# Refining an antibody Fv against a RelE/ParE family toxin

The target is a RelE/ParE family toxin, or possibly one domain of it, from a type II toxin-antitoxin system in Salinarimonas. The binding site spans two helices, the loop between them and a neighboring strand.

Target sequence: MPARLRIAPAAARDLDKVRLWLRQPGSGRQASLALRNIAAAIADLASAPFRWPESVDHPRRRVRIVRGHTIVYRVEPDDPLLPAEETRVIVLRVFQPRQNRVLG

Starting heavy and light variable domains: VH: QVQLVQSGAEVKKPGASVKVSCKASGYTFTSYAMNWVRQAPGQGLEWMGNINPGSGSTNYNEKFKNRVTMTRDTSTSTVYMELSSLRSEDTAVYYCARESVRGFDYWGQGTLVTVSS VL: DIVMTQSPDSLAVSLGERATINCKSSQSLDNSDGAIPELTWYQQKPGQPPKLLIYWVSFRDSGVPDRFSGSGSGTDFTLTISSLQAEDVAVYYCQNYNNPPFTFGGGTKVEIK

Residues are numbered sequentially along each chain, without an antibody numbering scheme. All structures and changes in binding described here were computed, not measured. In each round, a script mutated the best design so far, called the parent sequence.

## Round 1: light I36->W

Light I36, in CDR-L1, made a backbone-to-backbone hydrogen bond with target R36 and rested against target A39 and A40. The predicted verdict on light I36->W was a gain, and the variant became the parent sequence.

Tryptophan kept those contacts, added hydrogen bonding to target R36 and reached target A43. Alanines leave a helix face flat and nonpolar, and the broad indole ring probably covered this one more fully.

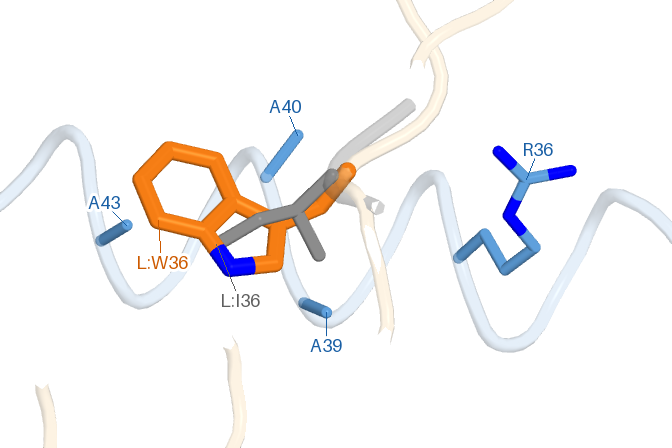
Light I36->W beside target R36, A39, A40 and A43, with the old side chain in gray, the new one in orange and target residues in blue. The close-ups each come from a single predicted structure, whose polar contacts are dashed; a bond that most other predictions lack is treated as absent in the text.

## Round 2: light N99->D

In the parent sequence, light N99 of CDR-L3 only grazed target R23. Once light N99->D was introduced, the predicted interaction persisted essentially unaltered, so asparagine stayed.

Aspartate formed a salt bridge with target R23 and a hydrogen bond to target S32. Charged groups give up favorable contact with water when they pair, which may have canceled the benefit.

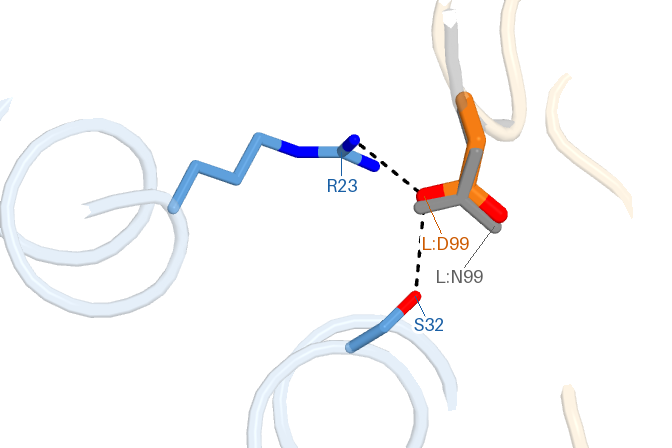
Light N99->D with target R23 and S32.

## Round 3: heavy Y32->L

Heavy Y32, in CDR-H1, lay against target D16 and hydrogen-bonded to it. With heavy Y32->L, predicted affinity worsened, and the mutation was dropped.

Leucine still touched target D16 but had no hydroxyl to offer. A purely nonpolar neighbor likely suited the carboxylate less well than a hydrogen-bond donor.

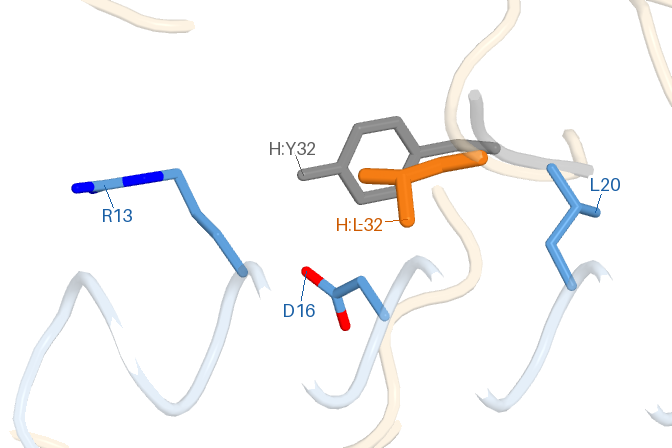
Heavy Y32->L with target R13, D16 and L20.

## Round 4: heavy S31->D / light F102->Y

Heavy S31, in CDR-H1, brushed target D16 and L20, while light F102, in CDR-L3, made marginal contact with target R19. Under the two mutations, the modelled interface became stronger, and both were carried forward.

The hydroxyl of light Y102 hydrogen-bonded to target R19, and heavy D31 sat loosely near target K17 and L20. Elsewhere, light D33 gained a backbone hydrogen bond with target N37. The tyrosine's new bond and an acid near a lysine were both plausible contributors, but neither mutation was tested alone.

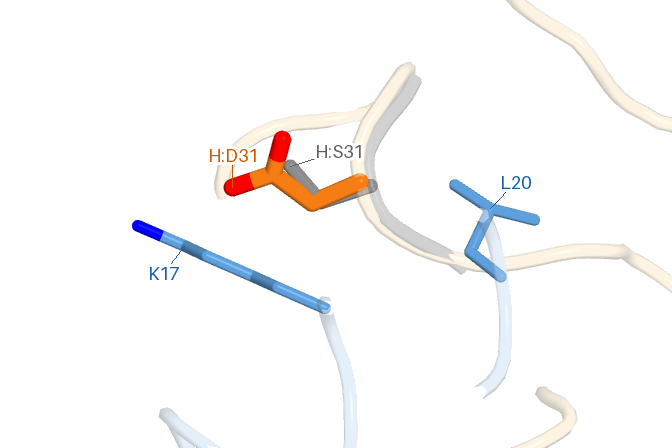
Heavy S31->D with target K17 and L20.

## Round 5: light W36->E

Light W36 covered target A39, A40 and A43 and kept its backbone bond to target R36. Against the parent sequence, light W36->E was predicted to make a far poorer binder, and it was discarded.

The variant could not be placed on the target with confidence, so its contacts were unknown. Presumably a carboxylate was a poor match for the alanine patch, which both isoleucine and tryptophan had covered with nonpolar surface.

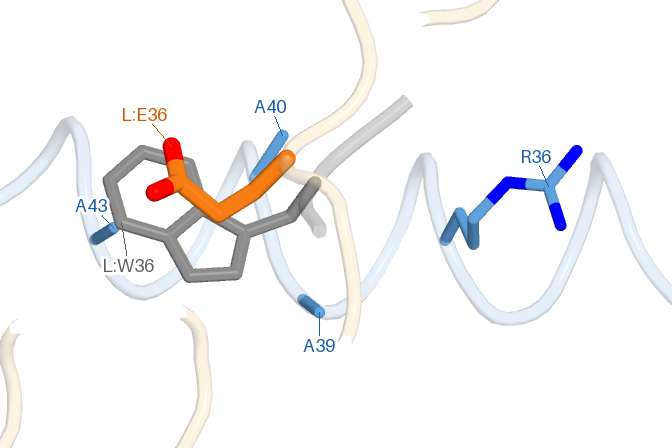
Light W36->E with target R36, A39, A40 and A43.

## Round 6: light Y102->R

Light Y102 was hydrogen-bonded to target R19. The computed verdict on light Y102->R was a large loss, so tyrosine remained.

No reliable bound arrangement emerged. Arginine would have removed the aromatic ring and brought positive charge toward target R19, making repulsion a reasonable explanation.

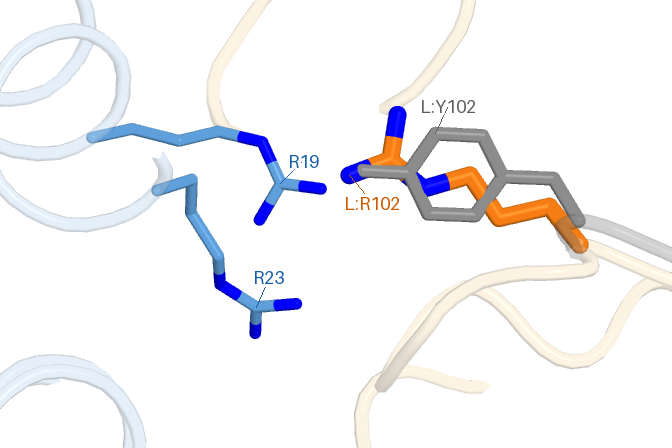
Light Y102->R with target R19 and R23.

## Round 7: light G34->S

Light G34, in CDR-L1, made a backbone hydrogen bond with target N37. Once light G34->S was introduced, the predicted interaction weakened, and the parent sequence was retained.

Serine only skimmed target N37 and A40, and light E38 stopped packing against target R36. Glycine can adopt backbone angles that other residues resist, so even a small side chain may have shifted the loop.

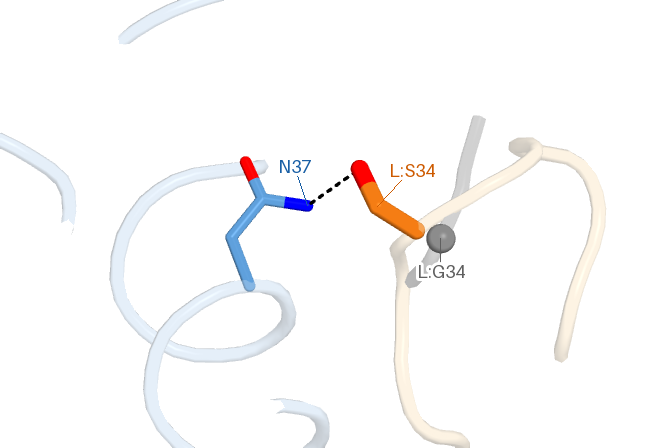
Light G34->S with target N37.

## Round 8: heavy N52->F

Heavy N52, in CDR-H2, had only faint contact with target L20 and Q24. With heavy N52->F, predicted affinity improved greatly, and this variant became the parent sequence.

The phenyl ring nestled against target L20, R23, Q24 and P25, where the first helix runs into the loop. Heavy V101 also gained packing against target R19. Leucine, proline and the carbon stems of arginine and glutamine all offer nonpolar surface, which the short, polar asparagine had apparently left underused.

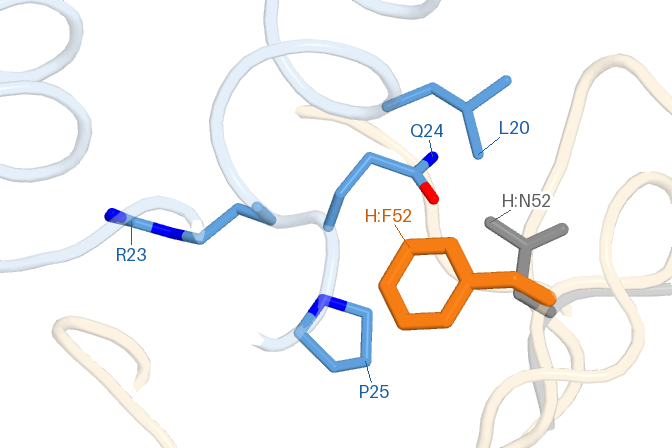
Heavy N52->F with target L20, R23, Q24 and P25.

## Round 9: heavy S100->E

Heavy S100, in CDR-H3, lightly touched target D16 and R19. Under heavy S100->E, the modelled interface became much weaker, and the mutation was rejected.

Glutamate pressed against target D16, bringing two negative charges together. The backbone bond from light G34 to target N37 disappeared, as did the packing of light F59 against target I7. Repulsion was the likely cause, perhaps unsettling the fit farther away.

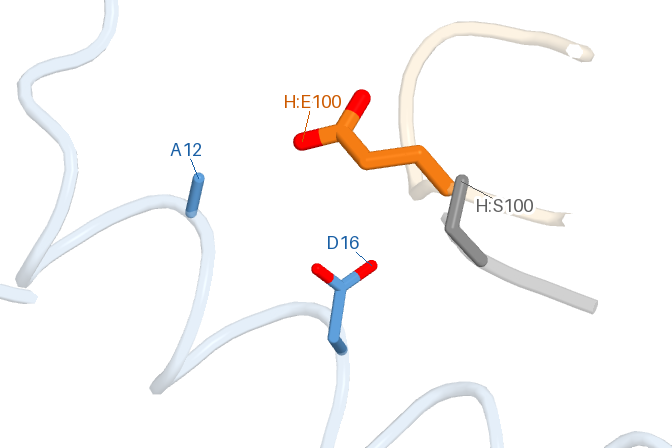
Heavy S100->E with target A12 and D16.

## Round 10: light P100->N

Light P100, in CDR-L3, had no consistent contact with the target. Compared with the parent sequence, light P100->N was predicted to bind about equally well, and proline was kept.

Asparagine made no lasting contact either, which probably explained the indifference. The bond between light G34 and target N37 was lost without evident cost, suggesting that its loss alone did not account for round 7.

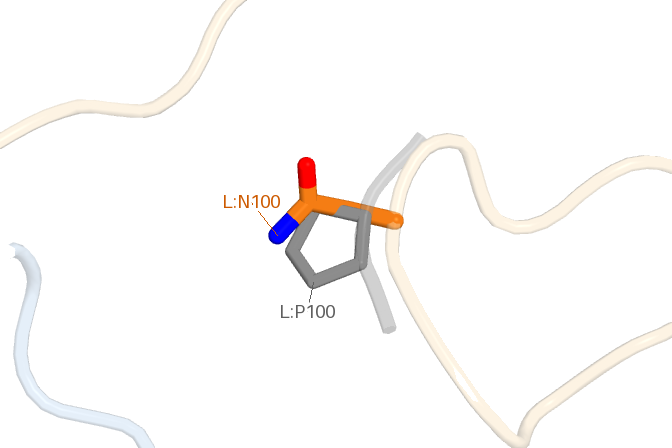
Light P100->N, with no target residue close enough to draw.

## Round 11: light A35->S

Light A35, in CDR-L1, leaned on target R36. The predicted verdict on light A35->S was neutral, and the parent sequence stood.

Serine packed against the same arginine, and its hydroxyl found no hydrogen-bond partner on the target. Either small side chain seemed adequate here.

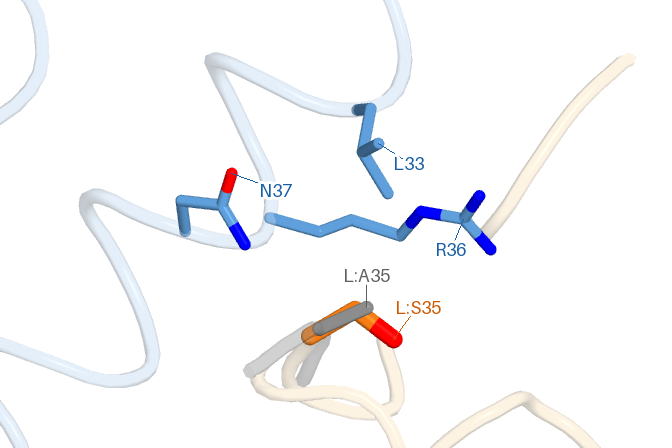
Light A35->S with target L33, R36 and N37.

## Round 12: heavy E99->R / light Y102->F

Heavy E99, in CDR-H3, formed a salt bridge with target R19, and light Y102 hydrogen-bonded to that same residue. Once both mutations were introduced, the predicted interaction weakened sharply, and neither was kept.

The resulting complex was too uncertain to interpret. Chemically, the pair turned an attraction to target R19 into a likely repulsion and removed a hydroxyl partner. Charge reversal was the stronger suspect, since earlier designs had accommodated light F102, but this round could not separate the effects.

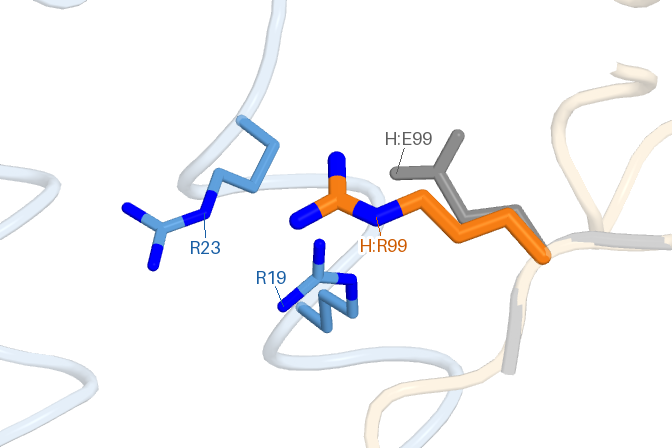
Heavy E99->R with target R19 and R23, the variant being overlaid on the earlier design's pose.

## Round 13: heavy D31->E

Heavy D31 sat at the fringe of the interface, just reaching target K17 and L20. With heavy D31->E, predicted affinity was maintained, and aspartate stayed.

Glutamate made the same glancing contacts, while light N99 lost a hydrogen bond to target S32. With the charge preserved and the contact so loose, the extra length apparently mattered little.

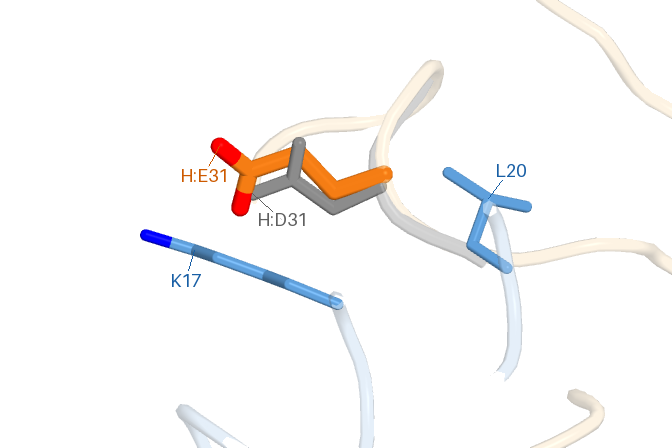
Heavy D31->E with target K17 and L20.

## Round 14: heavy A33->I / heavy S100->T

Heavy A33, in CDR-H1, scarcely met target L20, and heavy S100 brushed target D16 and R19. Under this pair of mutations, the modelled interface became neither stronger nor weaker, so neither was adopted.

Isoleucine packed against target L20 and threonine against target D16, but heavy V101 lost its packing on target R19. These changes may have offset each other. The tolerance of threonine, at least in this pairing, fitted the idea that charge had caused the trouble in round 9.

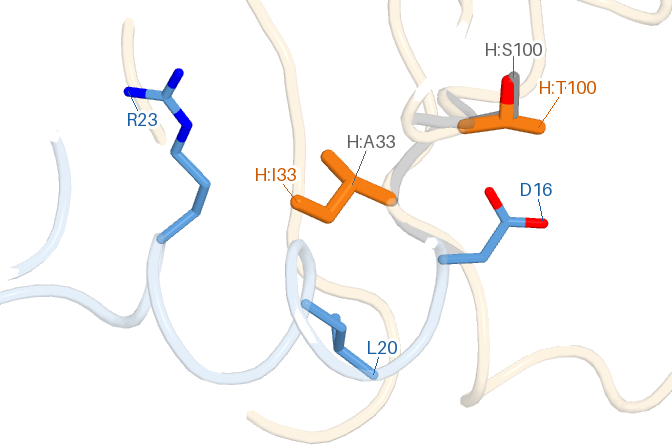
Heavy A33->I / heavy S100->T with target D16, L20 and R23.

## Round 15: light N99->L

In this parent sequence, light N99 hydrogen-bonded to target S32. Light N99->L was predicted to leave binding about unchanged, and it was not carried forward.

Leucine exchanged the hydrogen bond for packing against target R23 and S32, and light G34 again lost its bond to target N37. Amide, acid and hydrocarbon side chains had all fared similarly, suggesting a permissive position.

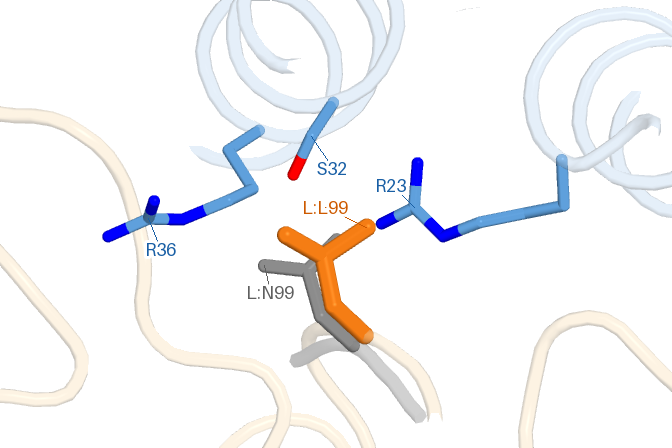
Light N99->L with target R23, S32 and R36.

## The final design

The best design came from round 8 and carried heavy S31->D / heavy N52->F / light I36->W / light F102->Y. It was predicted to bind far better than the starting Fv, with a confidently modelled interface.

Final sequence: VH: QVQLVQSGAEVKKPGASVKVSCKASGYTFTDYAMNWVRQAPGQGLEWMGNIFPGSGSTNYNEKFKNRVTMTRDTSTSTVYMELSSLRSEDTAVYYCARESVRGFDYWGQGTLVTVSS VL: DIVMTQSPDSLAVSLGERATINCKSSQSLDNSDGAWPELTWYQQKPGQPPKLLIYWVSFRDSGVPDRFSGSGSGTDFTLTISSLQAEDVAVYYCQNYNNPPYTFGGGTKVEIK

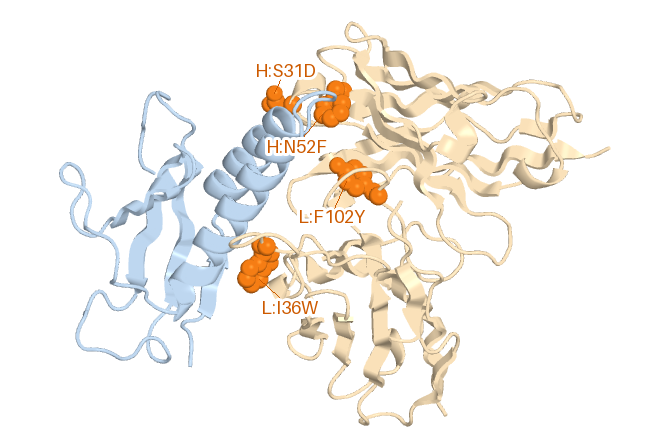
The final complex, with the target in pale blue, the binder in pale orange and side chains that differ from the start as orange spheres.

## What this target wants from a binder

The predictions favored large aromatic side chains on two patches: phenylalanine at heavy 52 against target L20, R23, Q24 and P25, and tryptophan at light 36 over target A39, A40 and A43. Light W56 and F59, never mutated, extended the second patch to target L5, I7 and I42.

Around the charged residues, the favored design supplied complementary partners. Target R19 was met by heavy E99, light E38 and the hydroxyl of light Y102, with light E38 also pairing with target R23. Target D16 hydrogen-bonded to heavy Y32 and made a backbone-mediated bond with heavy V101. Glycine was preferred to serine at light 34, whereas the substitutions at light 35, 99 and 100, and the exchange of acids at heavy 31, made little difference.

The predictions argued against an acid on the alanine patch or beside target D16, positive charge near target R19, and replacing heavy Y32 with a side chain unable to hydrogen-bond.